A tryptophan on a β-strand is the most distinctive residue of the site considered here, on a ferroxidase from Neoptera. The binder is a 64-residue, three-helix miniprotein.

Target sequence: MKYRLELLRDQLFVASLSRKLSICTGPLYVPAEGIEPVVFEKICSETLESLFEYFEELIDQSPQLKGADITFSDGVLTVALGSNYGTYVINRQTPNKQIWLSSPISGPKRYDLELKNGGYWVYKHDGVSLHNLLQNEISKIVDNVDFKSCAHSVV

Starting binder sequence: MELKLTPEQQKMFDEADRLLKRGEYLKMLKVAQKLYNSLDKKNQEIFWGIIEAWGKWYNEKRKQ

Backbone model:
Amino acid sequence: MKYRLELLRDQLFVASLSRKLSICTGPLYVPAEGIEPVVFEKICSETLESLFEYFEELIDQSPQLKGADITFSDGVLTVALGSNYGTYVINRQTPNKQIWLSSPISGPKRYDLELKNGGYWVYKHDGVSLHNLLQNEISKIVDNVDFKSCAHSVV
Amino acid sequence: MELKLTPEQQKMFDEADRLLKRGEYLKMLKVAQKLYNSLDKKNQEIFWGIIEAWGKWYNEKRKQ
């Protein structure tokens, strides 16, 4: 199997050689604007704390996740589900008013805050919420998953 | 578009790449986020594409 990092490094080498040249790779991504920082911080904190508590509950109740580890510090929620399932990282990105997800299944995603319905987190490329993505992915590992019970999940 | 890095930003990029190769994904992500936040919006979009490829490469390697 060929290593994607080697291919990525070759592509990055080309991009690095072009660093001083203007090469367009696509449209600029514009983060959500107009959201008050204090509103973002409140909703983001509530979201991450709710997810932390729910993942703790899932890990405690689920024999499939024996040996899993969860940490939450400084806006970074890390859910290590073991070598078979991988690690989720869900963290606050205050400068862009986003939540970032690193999924072991679907890879990195940037979520914007949508203020409707008390606030929820959406991936603008496909319109799928953070909580719906987690629902779809985690339910393949653990029975009886309901992320819609979490704060800011678009119930 | 091209990724334009200062010397300090290039050191962070190289550190993130080295951490990824060593399997230290969380540490790589912290360095990558610091670099991302130091970039203007245009370069943030270019670098996000690299972050995506790094994450997907790590996920594929872990499964092997």

The tryptophan is target W100, against which binder Q33, Y36, W48 and I51 initially pack. Nearby on the target lie V89, S102, R110 and a loop containing P104. Each variant is made from, and compared with, the best design so far, called the template; all changes are in the binder. Structures and outcomes alike are in silico predictions, with binding judged by a model's interface score and never measured.

## Variant 1: L5K/Y36K

L5K/Y36K is predicted to be very harmful. Binder L5, in the N-terminal loop, has no stable target contact, whereas Y36, on helix 2, packs against target W100 and hydrogen-bonds to R110. The model cannot place the variant reliably. Lysine probably suits position 36 poorly, removing a ring and bringing positive charge near an arginine, though L5K may contribute.

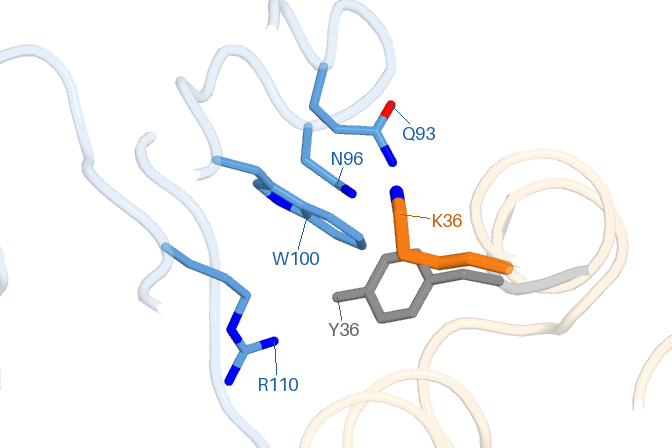
Y36K near target Q93, N96, W100 and R110, with the old side chain gray, the new one orange and target residues blue. Here and below, any dashes link polar atoms that lie close in one sampled model; the text counts only contacts that most of the models share.

## Variant 2: Y36I/E45V

With Y36I/E45V, the modelled interaction gets much weaker, and no dependable pose emerges. In the template, binder E45 on helix 3 packs against target Y29 and forms a salt bridge with R110. Neither isoleucine nor valine can hydrogen-bond through its side chain, so the arginine plausibly loses its polar partners at both positions.

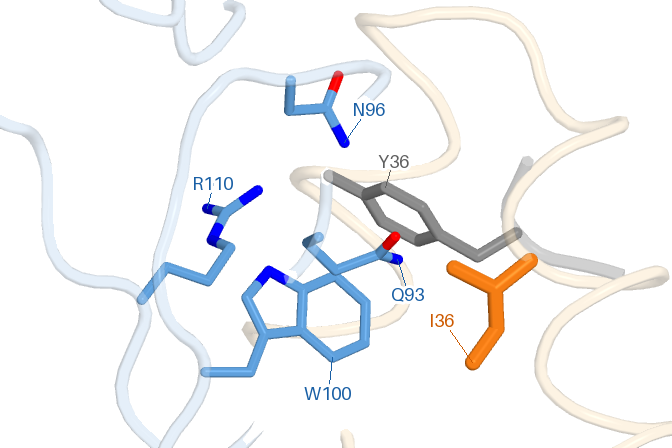
Y36I beside target Q93, N96, W100 and R110.

## Variant 3: K42E/W57Y

K42E/W57Y is far inferior by the score, and its placement is uncertain. Neither of these helix 3 residues has a persistent target contact in the template, so contacts do not explain the result. The charge reversal or the smaller ring might disturb the binder itself.

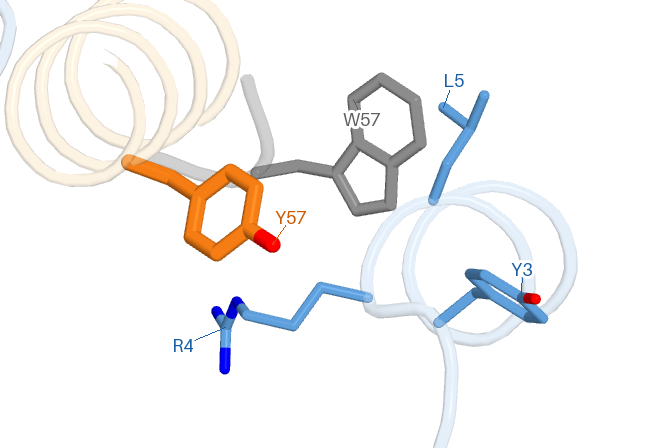
W57Y with target Y3, R4 and L5.

## Variant 4: R22A

R22A is predicted to be beneficial and becomes the template. Neither arginine nor alanine at this helix 1 position engages the target steadily. The pose shifts, so the benefit is presumably indirect.

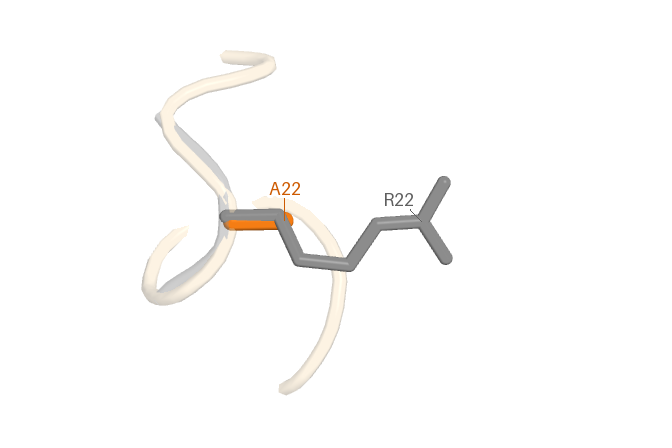
R22A, with no target residue near enough to be drawn.

## Variant 5: Q33M

Q33M is much less likely to bind, by the model. In the template, this helix 2 glutamine hydrogen-bonds to target N91, Q93 and the backbone of R92, and packs against Q93 and W100. Methionine, in a shifted pose, packs against N91 and W100 but makes none of those hydrogen bonds. In this background, the packing apparently fails to compensate, and Q33 is kept.

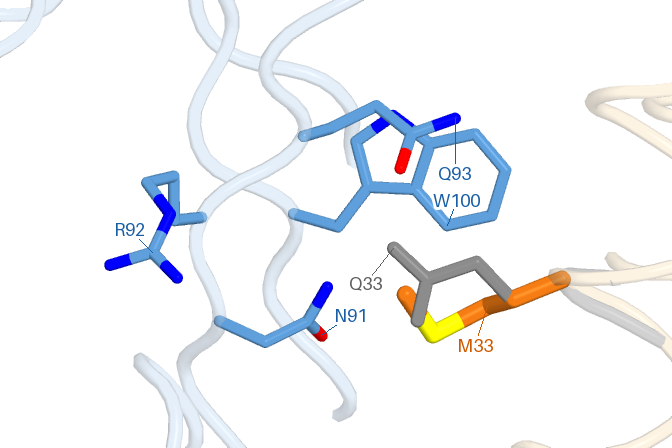
Q33M among target N91, R92, Q93 and W100.

## Variant 6: Y25F/Q44A

The pair Y25F/Q44A is predicted to be strongly deleterious, leaving the binder without a well-defined position. Binder Y25, on helix 2, hydrogen-bonds to target S102, while Q44, on helix 3, only grazes N96. Phenylalanine keeps the ring but lacks the hydroxyl, making that lost bond the likelier cause, although the changes are not tested separately.

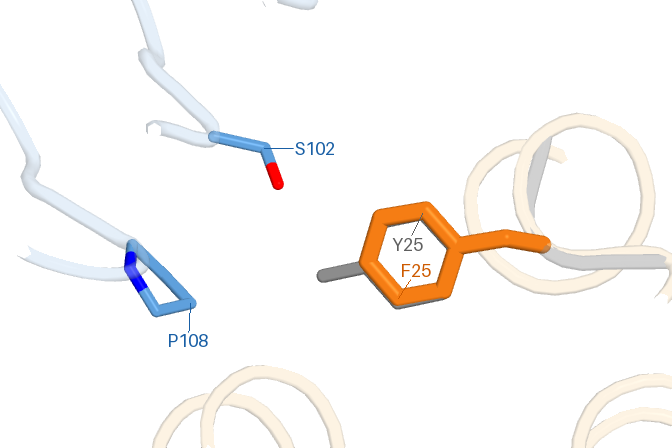
Y25F next to target S102 and P108.

## Variant 7: L26R/Y36R

The modelled interaction gets far weaker with L26R/Y36R, and the model settles on no clear arrangement. Binder L26, on helix 2, ordinarily packs against target V89, a nonpolar surface ill suited to a charge. An arginine at 36 would also face target R110 in place of the tyrosine's hydrogen bond. Either mismatch could be responsible.

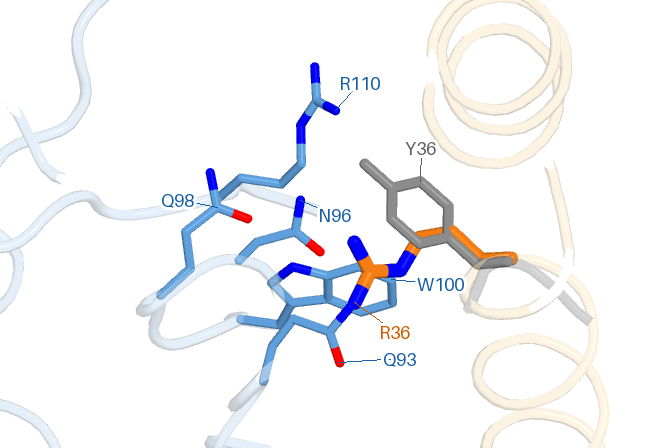
Y36R with target Q93, N96, Q98, W100 and R110.

## Variant 8: Y25I/E45Y

Y25I/E45Y is markedly inferior by the score and cannot be docked with confidence. Isoleucine cannot reproduce the hydrogen bond from binder Y25 to target S102, and tyrosine lacks the charge for the salt bridge from binder E45 to target R110. The result fits a need for these polar pairings without saying which matters more.

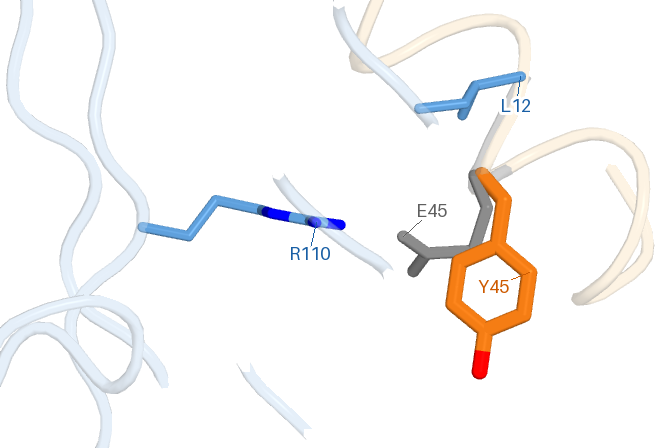
E45Y near target L12 and R110.

## Variant 9: F13M/N59G

F13M/N59G is predicted to be highly harmful, with no trustworthy pose. Binder F13, on helix 1, makes no lasting target contact. N59, on helix 3, hydrogen-bonds to the backbone of target S103 and P104 and packs against the proline. Glycine removes that side chain and tends to destabilize helices, although F13M could also affect the binder's fold.

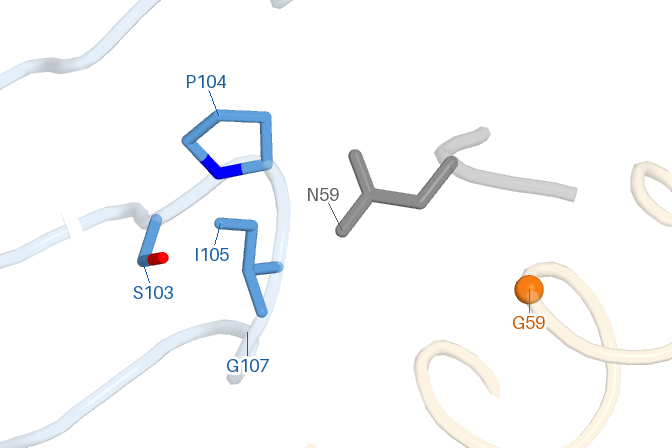
N59G beside target S103, P104, I105 and G107.

## Variant 10: K30L/Q33M

K30L/Q33M is more likely to bind, by the model, and becomes the template. On helix 2, K30 has no steady target contact, whereas L30 brushes target V76. The pose shifts, and M33 packs against target W100 without the glutamine's hydrogen bonds to N91, R92 and Q93.

Since Q33M alone is strongly deleterious in the same template, K30L makes the difference between the two predictions. Perhaps the leucine completes a nonpolar patch that accommodates methionine, though its light contact hardly explains the reversal. K30L is not tested alone, so whether it needs M33 is unknown.

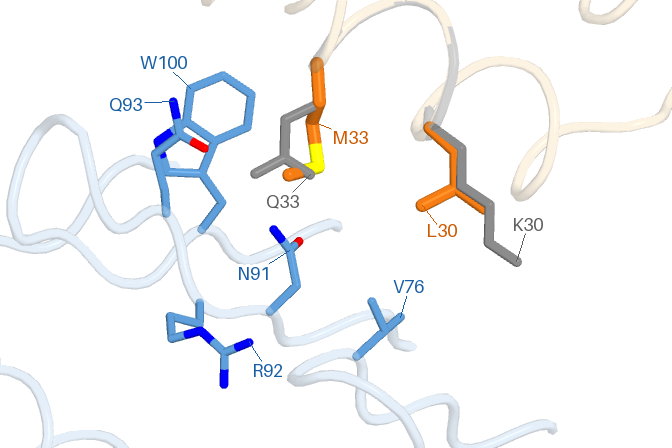
K30L and Q33M with target V76, N91, R92, Q93 and W100.

## Variant 11: L29T/I46E

L29T/I46E is predicted to be severely deleterious. Binder L29, on helix 2, packs against target V89, but the smaller, more polar threonine merely skims S102. Position 46, on helix 3, has no stable contact in either form. As the pose shifts, binder Y36 gains a hydrogen bond to target N96, while the bonds from binder Y25 to target S102 and from binder R62 to the target S83 backbone disappear. Lost packing at 29 may unseat the binder, as might a new charge at 46.

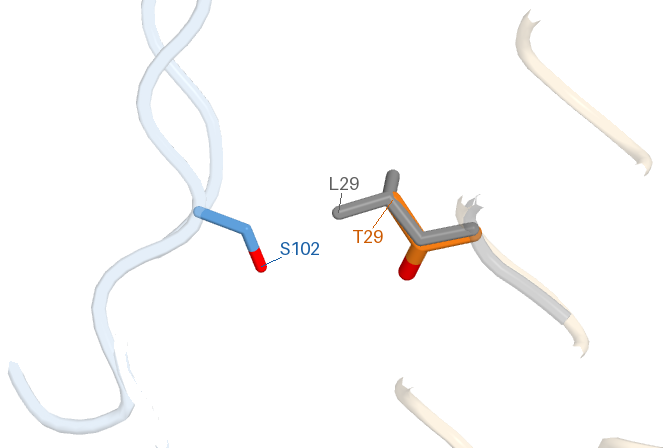
L29T near target S102.

## Variant 12: K63S

K63S is predicted to be neutral, and the template stands. The pose moves, but neither lysine nor serine at this end of helix 3 holds a target contact, consistent with a peripheral position.

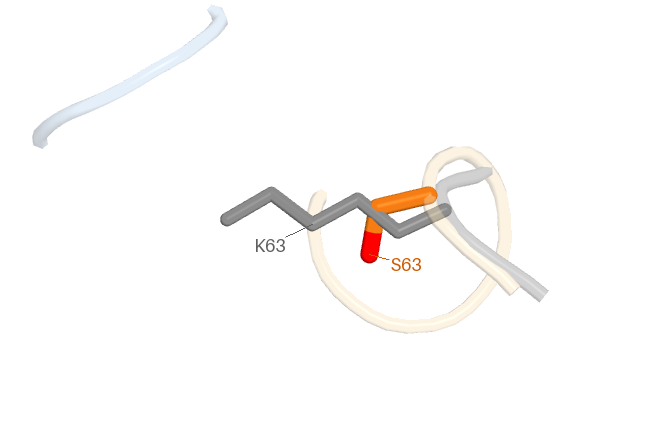
K63S, with no target residue within drawing range.

## Variant 13: E2R/L20V

E2R/L20V is superior by the score and is carried forward. In the N-terminal loop, binder R2 lightly touches target Q11, where E2 has no regular contact. Position 20, on helix 1, has none before or after. In the adjusted pose, binder L29 gains packing against target W100, which may account for the improvement, though neither change can be credited alone.

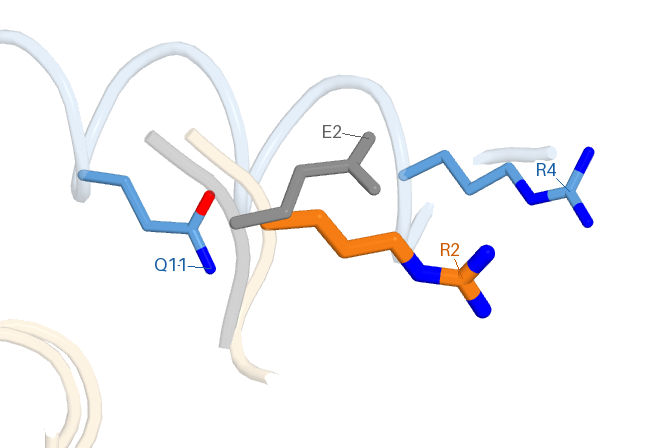
E2R near target R4 and Q11.

## Variant 14: R2E/A22S

Under R2E/A22S, the modelled interaction gets considerably weaker. Restoring glutamate removes the faint contact with target Q11, and S22, like A22, has no steady target partner. The pose shifts, but so small a contact loss scarcely explains so large an effect.

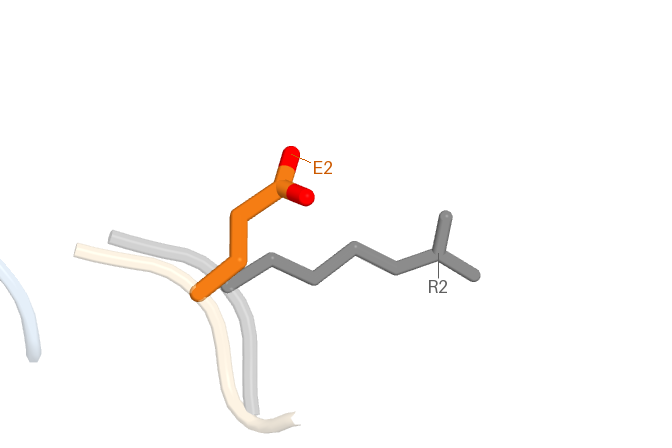
R2E, with no target residue close enough to show.

## Variant 15: E52F/A53R

E52F/A53R is far less likely to bind, by the model, which finds no convincing pose. On helix 3 of the template, E52 just reaches target P108 and A53 has no consistent contact. With little contact to lose, crowding by the bulkier replacements is a possible, unconfirmed explanation.

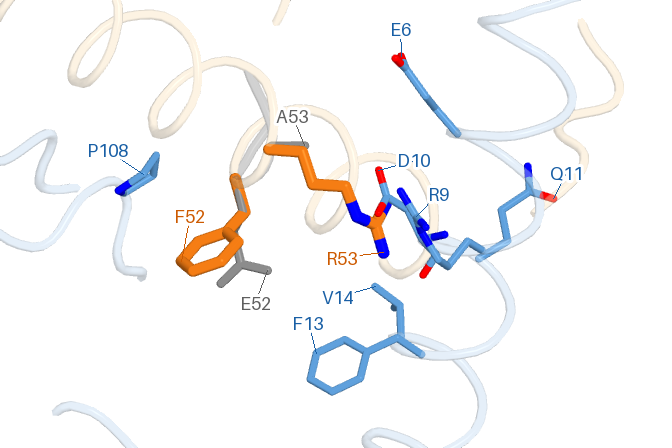
E52F and A53R with target E6, R9, D10, Q11, F13, V14 and P108.

## Variant 16: R62A

R62A is predicted to be harmless but offers no gain, so R62 stays. This arginine, late in helix 3, hydrogen-bonds to the backbone of target S83 and packs against G86. Alanine does neither, and the pose shifts. These contacts therefore appear dispensable, suggesting that their loss contributes little to the outcome of variant 11.

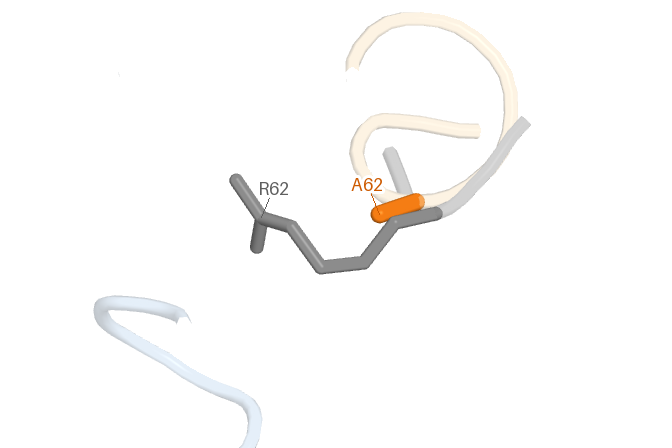
R62A, with no target residue near enough to appear.

## Variant 17: D17Y/N59I

D17Y/N59I is greatly inferior by the score. On helix 1, Y17 loses the marginal contact of D17 with target Y3. Binder I59 still packs against target P104 but lacks the amide that bonds to the S103 and P104 backbone. The pose shifts, separating binder Y25 from target S102 and binder L29 from target W100. Together with variant 9, this suggests that the asparagine's hydrogen bonds help position the binder, although both variants carry a second change.

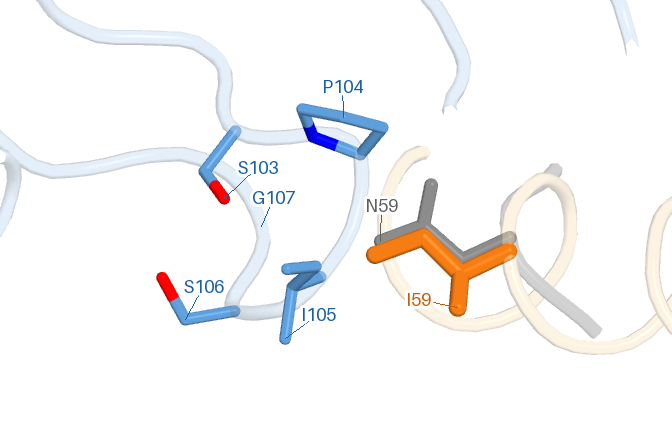
N59I along target S103, P104, I105, S106 and G107.

## Variant 18: Y25E/L29V

Y25E/L29V is predicted to be very deleterious, and the binder's placement becomes unreliable. In the template, Y25 both hydrogen-bonds to and packs against target S102, while L29 packs against target V89 and W100. Glutamate exchanges a ring for a charge, and valine shortens the nonpolar reach. Both probably fit this surface less well.

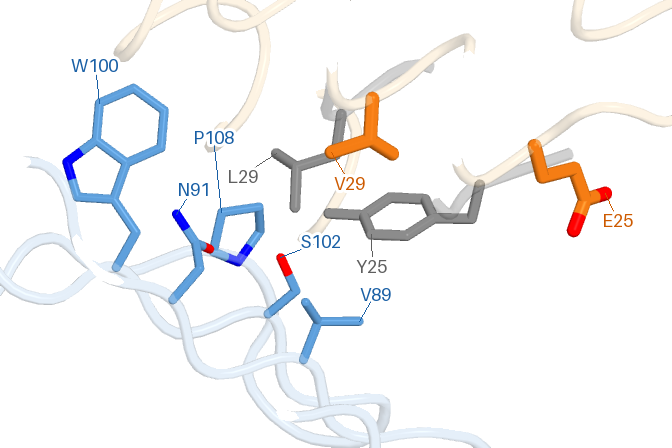
Y25E and L29V with target V89, N91, W100, S102 and P108.

## The resulting design

The best design is variant 13, carrying E2R/L20V/R22A/K30L/Q33M. It is far superior to the starting binder by the score, and its interface is predicted with confidence.

Final binder sequence: MRLKLTPEQQKMFDEADRLVKAGEYLKMLLVAMKLYNSLDKKNQEIFWGIIEAWGKWYNEKRKQ

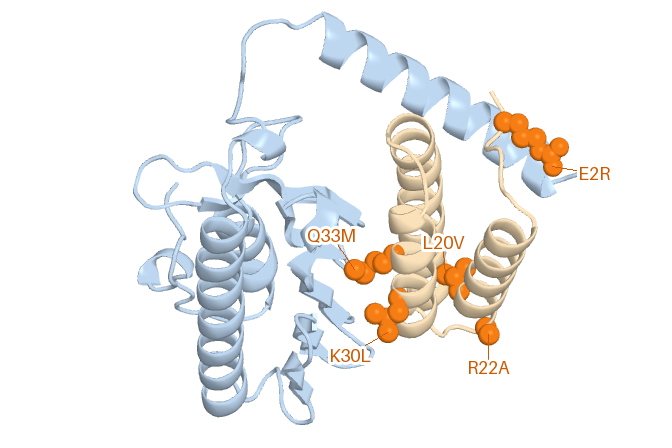
The whole final complex, with the target pale blue, the binder pale orange and side chains that differ from the start as orange spheres.

## What the target wants

The predictions favor nonpolar and aromatic side chains around target W100, supplied by binder L29, M33, Y36, W48 and I51, with leucines at 26 and 29 covering target V89. Binder W48 also packs against target P108, K109 and R110, though neither it nor I51 is varied. Methionine at 33 is favored alongside L30; with K30, glutamine is much preferred.

Around this core, the predictions favor matched polar partners: tyrosine at 36 and an acid at 45 for target R110, tyrosine at 25 for target S102, and asparagine at 59 for the target S103 and P104 backbone. Binder N37, also unvaried, hydrogen-bonds to target Q93 and packs against P95. Binder positions 62 and 63 each tolerate a smaller side chain.

The predictions disfavor positive charge facing target R110, charged or shortened side chains over target V89, removal of the polar partners and, more tentatively, added bulk at binder positions 52 and 53. These preferences are inferred largely from paired changes. Positions with little or no target contact also need care, since changing them can move the predicted outcome in either direction.